Designing a nanobody against a tRNA-binding domain

The target was the tRNA-binding domain of the phenylalanine–tRNA ligase beta subunit from Prochlorococcus marinus.

Target sequence: SEQAKNVVIGFVEEITPHPNAEKLKVCSVDVGLPKKLSIVCGAPNVKAGFHVLVAKVGAYLSSKSLKIKLSNLRGVESEGMICSLEELGIESSNEGIEILEENEANIPPIGSNAV

Starting nanobody: EVQLVESGGGVVQPGGSLRLSCAASGFTIINDEMHWVRQAPGKGPEWVSSILPRSGTTLYADSVKGRFTISRDNSKNTLYLQMNSLRPEDTALYYCARTIIGSSGNYYIASVDNYSSQGTLVTVSS

Folding the sequences together gives this model.
Amino acid sequence: SEQAKNVVIGFVEEITPHPNAEKLKVCSVDVGLPKKLSIVCGAPNVKAGFHVLVAKVGAYLSSKSLKIKLSNLRGVESEGMICSLEELGIESSNEGIEILEENEANIPPIGSNAV
Amino acid sequence: EVQLVESGGGVVQPGGSLRLSCAASGFTIINDEMHWVRQAPGKGPEWVSSILPRSGTTLYADSVKGRFTISRDNSKNTLYLQMNSLRPEDTALYYCARTIIGSSGNYYIASVDNYSSQGTLVTVSS
């Protein structure tokens, strides 16, 4: 599928609470670029120290008819989306974002294509 | 197909008022968190205001609190932004958006969906 060409392996380095939303977190995410991305995530299972699937700005998630753009979620800028397998169209249901260390023995390099 | 169509923008002097409308189709606005977002030339998007599903609880950015009022008319499936005491700093393209909470619990603003929103331009100048 061509849907997720800008979906890569990322690493969540830090998480802080969102100042204006109890269910949102602000994540510092390494996607293999010199600058970490700041990404707002609402998934209940997001945690620092783990590899995740990141849709970068420019990604199109056909399962949701969703183009990923620079966004502003209740006053905090977000530079992408940390994805579940359902959001990527790989599974029909899931229990939050995909956290690779919980589900895979070998993790591809940070920044490599995830789909 | 989800569509959000903004209207009501224009040119107004500082201290003036405008009311923006956002006509929604393809979903029922009472069921979703709805937002006004603005983008000034050369700047990133700035969240302005939100109204929560069902309850109608409203939230505002500090820069507009006390001057702007978000509301909705569920019978017309339309979101509004009443803007009073307008300042030159309020000049921007204004657009509406909705939040989708996926089955994962992940939370994203549907302004990145492929809806046909072009926004409505507000210019505040003397």

All structures, and every verdict on whether binding rose, fell or held steady, were computed rather than measured.

1. The mutations Y108D, I109G and N114D together sent computed binding sharply down. In the starting nanobody, Y108 lay against the target's L66 and M81, I109 rested on target L73, and N114 only grazed target S65 and K67. The variant could not be placed reliably on the target. Stripping two large side chains from a hydrophobic surface was a plausible cause, though this round could not separate the three changes.

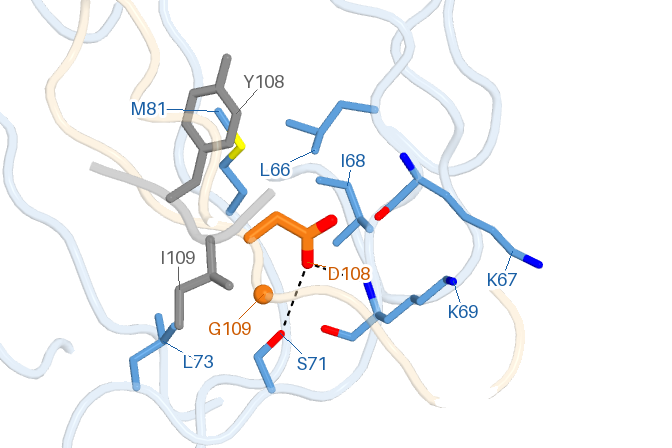
Y108D and I109G near target L66, L73 and M81, with old side chains in gray, new ones in orange and target residues in blue. Only one of the repeated predictions is pictured each time, with dashes for its possible hydrogen bonds; the text follows the consensus of the predictions, so the two can differ.

2. With I101V, I109P and N114P, the nanobody was expected to be a much weaker binder than the starting design, still the current lead. Of the three original residues, only I109 had a firm contact, with target L73, and no dependable binding geometry emerged afterward. Proline restricts the backbone, so adding two may have distorted the binding loop.

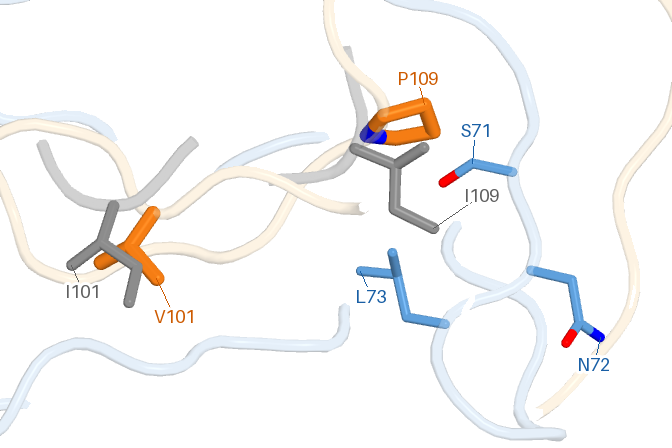
I109P and I101V, with target S71, N72 and L73.

3. V112Y left predicted affinity about the same and was not kept. Neither valine nor the larger tyrosine made lasting contact with the target, so the aromatic ring apparently had nothing to add.

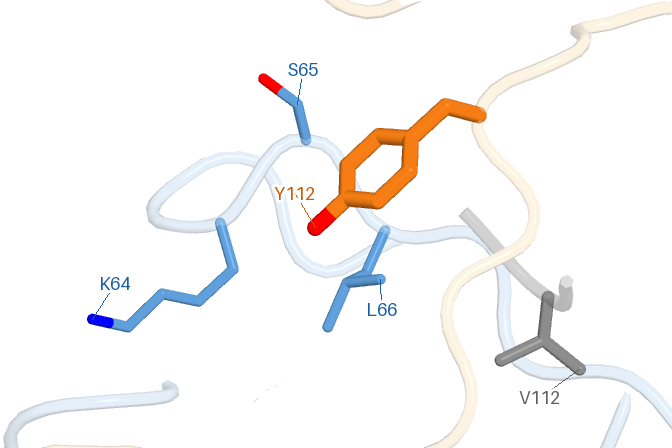
V112Y, with target K64, S65 and L66.

4. Y107H was expected neither to help nor to hurt. Tyrosine touched the target's L24 and G42, while histidine touched only L24, which suggested that the G42 contact was dispensable. The current lead kept its tyrosine.

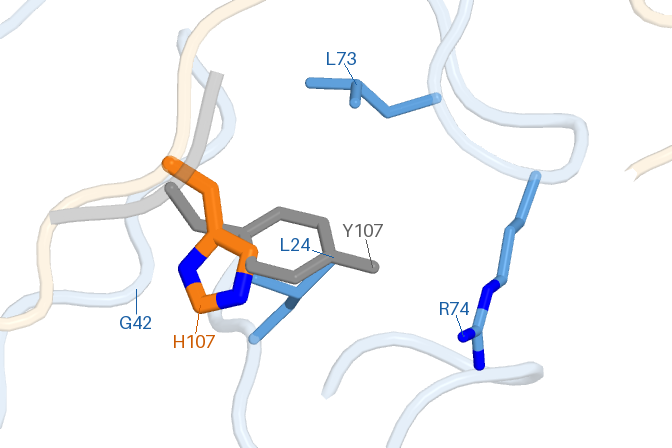
Y107H near target L24 and G42.

5. On its own, I109G made the nanobody less likely to bind, by the model. Isoleucine had covered target L73, and with glycine there was no trustworthy model of the complex. Glycine both removes a hydrophobic side chain and loosens the backbone, and either could have mattered. The loss was smaller than in round 1, implying that the other mutations there had added to the damage.

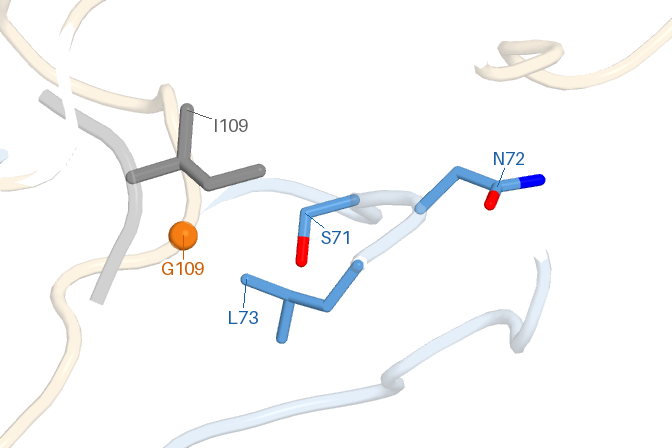
I109G beside target S71, N72 and L73.

6. Computed binding held steady with I109L, and the current lead stayed in place. Leucine met target L73 as isoleucine had, although the binder's N106 stopped nestling against target E87. Set beside the glycine result, this suggested that position 109 needed a hydrophobic side chain of about this size, with the exact branching less important.

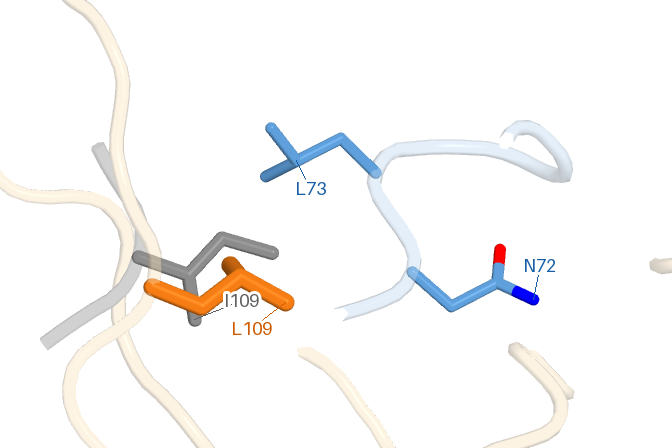
I109L beside target N72 and L73.

7. Predicted affinity increased when G102L, I109L and N114G were combined, and this design became the current lead. Where G102 had no stable contact, leucine reached the target's M81 and E87. L109 stayed on target L73, G114 gave up the asparagine's faint contacts, and N106 again lost its packing against target E87. Since I109L alone was neutral, the added surface buried by L102 was an attractive explanation, but a contribution from G114 could not be excluded.

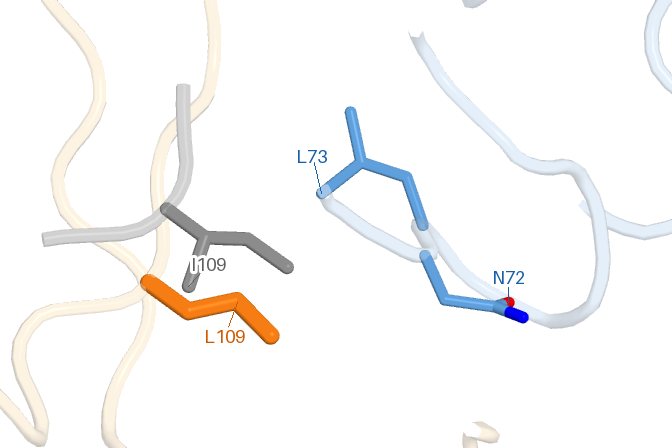
I109L, one of this round's three mutations, with target N72 and L73.

8. S103T, G105S and N106H were expected to hurt badly as a set, and were dropped. In the current lead, S103 hydrogen-bonded to target E86 and G105 brushed target G42 and A43. N106 lay against target M81 and hydrogen-bonded to the target's E87 and I82 backbone. The variant had no convincing bound arrangement. All three replacements added bulk, which may have crowded a closely fitted polar network.

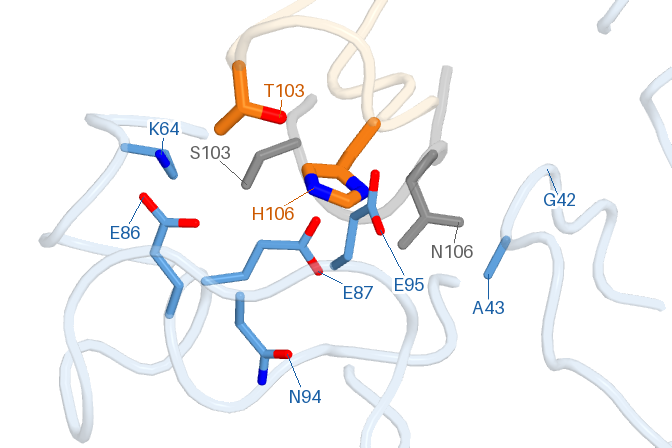
N106H and S103T near target G42, A43, E86 and E87.

9. Y107P raised computed binding and joined the current lead. Tyrosine had by now been touching only target L24, whereas proline reached both L24 and L73. Other binder residues gained too: L102 met target L66, N106 hydrogen-bonded to the backbone of target G42, and Y108 to that of target K67. Proline's rigid ring may have held the loop in a shape that suited all these contacts.

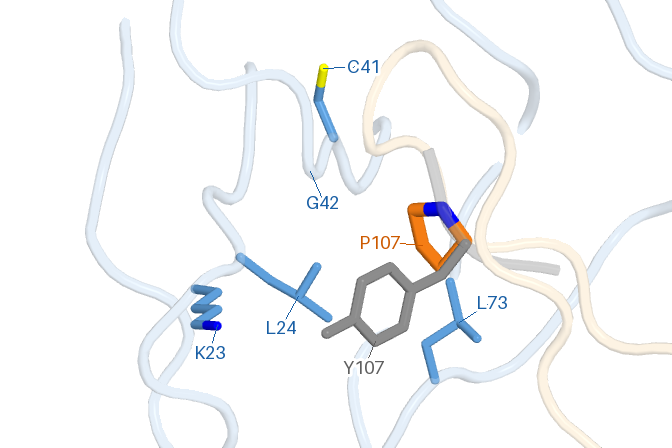
Y107P among target L24, G42 and L73.

10. Predicted affinity decreased steeply with Y108E. Glutamate still touched target L66, but lacked the tyrosine's contact with target M81 and its hydrogen bond to the target's K67 backbone. The binder's L102 also lost touch with L66. A charged carboxylate is costly to bury, and was probably a poor substitute for an aromatic ring on this hydrophobic patch. Y108 stayed.

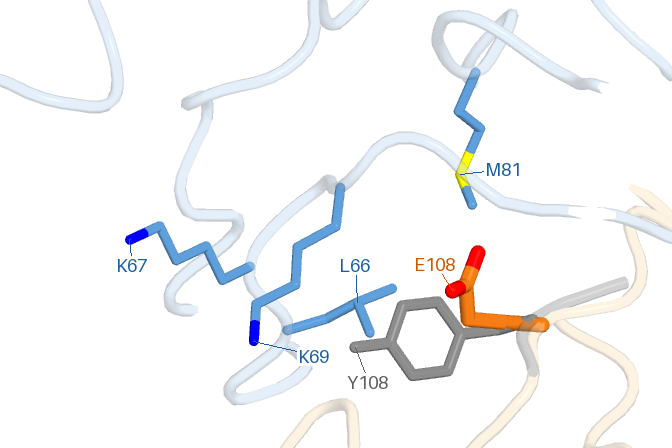
Y108E near target L66, K67 and M81.

11. I29V made no appreciable difference to computed binding and was not carried forward. Neither residue engaged the target consistently, so trimming one methyl group presumably left the interface undisturbed.

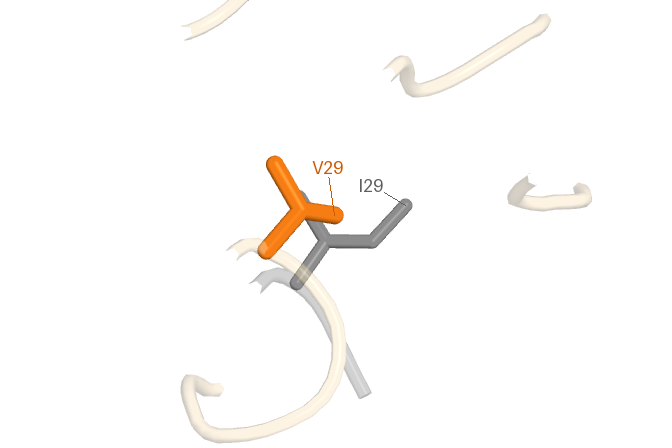
I29V, with no target residue near enough to show.

12. The N106L variant was far less likely to bind, by the model, than the current lead. Asparagine had hydrogen-bonded to the backbone of target G42 and I82 while leaning on M81, and the leucine variant could not be positioned with confidence. Leucine is similar in size but its side chain cannot form hydrogen bonds, which pointed to the amide as the important feature.

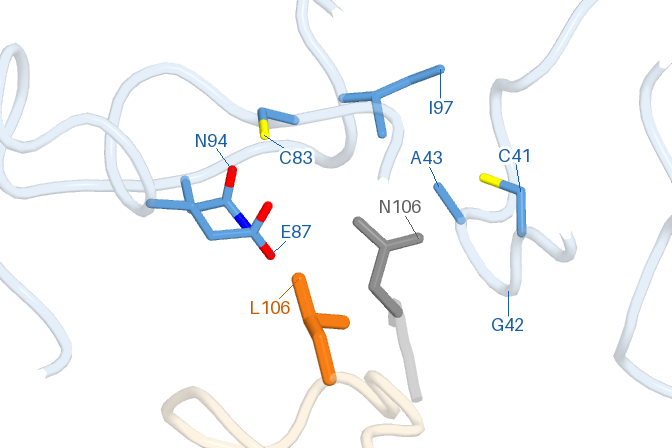
N106L near target C41, G42, A43 and E87.

13. E33D was expected to give a weaker binder, so glutamate was retained. Both residues formed a salt bridge with target R74, and the contacts alone did not explain the decline. Aspartate is one methylene shorter and may have reached the arginine with poorer geometry.

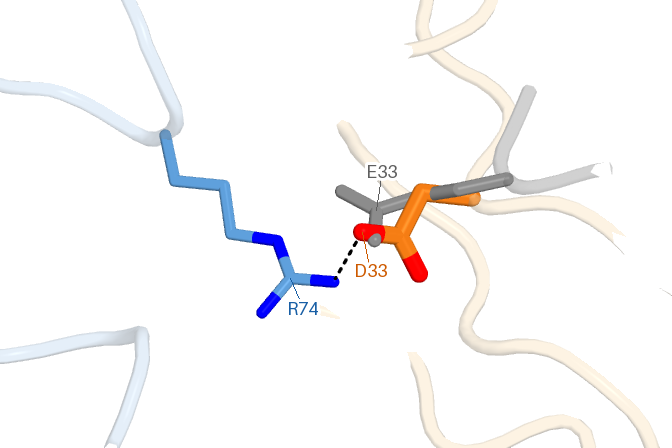
E33D beside target R74.

14. Computed binding went down with S111F, which was set aside. Serine had lightly touched target K69, while phenylalanine found no regular partner. So small a lost contact explained little, though leaving a large hydrophobic ring unpaired near a lysine may have been unfavorable.

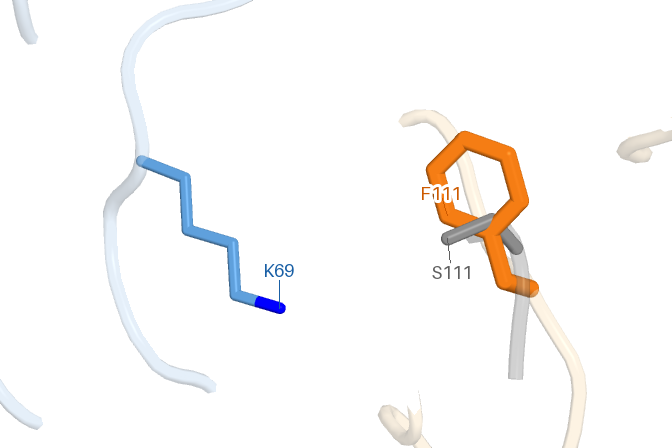
S111F beside target K69.

15. Together, L52I, S103V and L109W caused a large decrease in predicted affinity, and none was kept. L52 had skimmed target R74, S103 had hydrogen-bonded to target E86, and L109 had sat on target L73. No reliable complex was predicted for the variant. Valine lacks serine's hydroxyl and tryptophan may have been too bulky, but the loss could not be assigned to any one mutation.

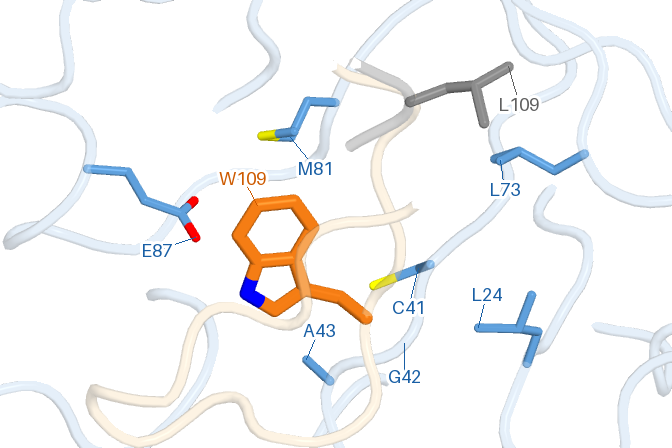
L109W, with target L24, L73 and M81.

16. V112G was expected to help, and it entered the current lead. Neither valine nor glycine held a contact with the target, so direct interactions did not account for the gain. Because tyrosine had been neutral here in an earlier design, size alone seemed an unlikely reason. Glycine's backbone freedom may have let the loop settle more comfortably.

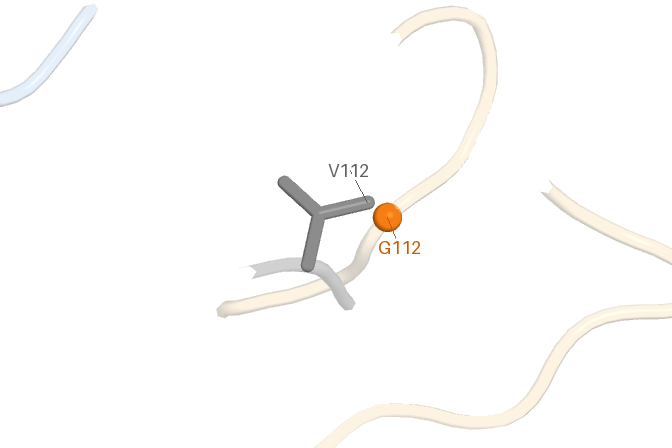
V112G, with no target residue close enough to appear.

The best design carried G102L, Y107P, I109L, V112G and N114G, and was expected to be a much stronger binder than the starting nanobody, with a confidently modelled interface.

Final nanobody: EVQLVESGGGVVQPGGSLRLSCAASGFTIINDEMHWVRQAPGKGPEWVSSILPRSGTTLYADSVKGRFTISRDNSKNTLYLQMNSLRPEDTALYYCARTIILSSGNPYLASGDGYSSQGTLVTVSS

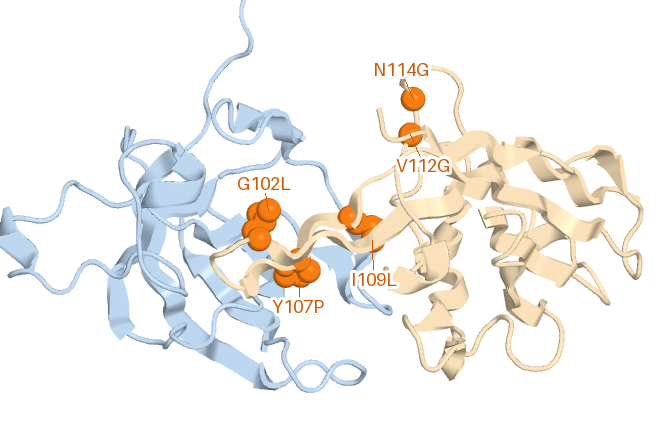
The final complex, with the target in pale blue, the binder in pale orange and the side chains that differ from the start as orange spheres.

Against this target, the predictions favored a loop that covered exposed hydrophobic residues. The binder's L102 and aromatic Y108 shared the target's L66 and M81, P107 met target L24 and L73, and either leucine or isoleucine at 109 suited L73. Outside the loop, P45 lay along target L70 to N72, W47 against target N72, R74 and G75, and L59 against R74, although these three were never varied.

The favored polar contacts were specific: glutamate at 33 for target R74, and asparagine at 106 for the target backbone at G42 and I82. Small hydroxyl side chains completed the final interface, with S103, S104 and S111 hydrogen-bonding to target E86, E87 and K69, respectively.

The predictions argued against a negative charge at 108, leucine at 106, a shorter acid at 33 and a bulky ring at 111. Backbone changes depended on location: proline was favored at 107 and glycine at 112, while glycine at 109 and a combination with prolines at 109 and 114 were disfavored.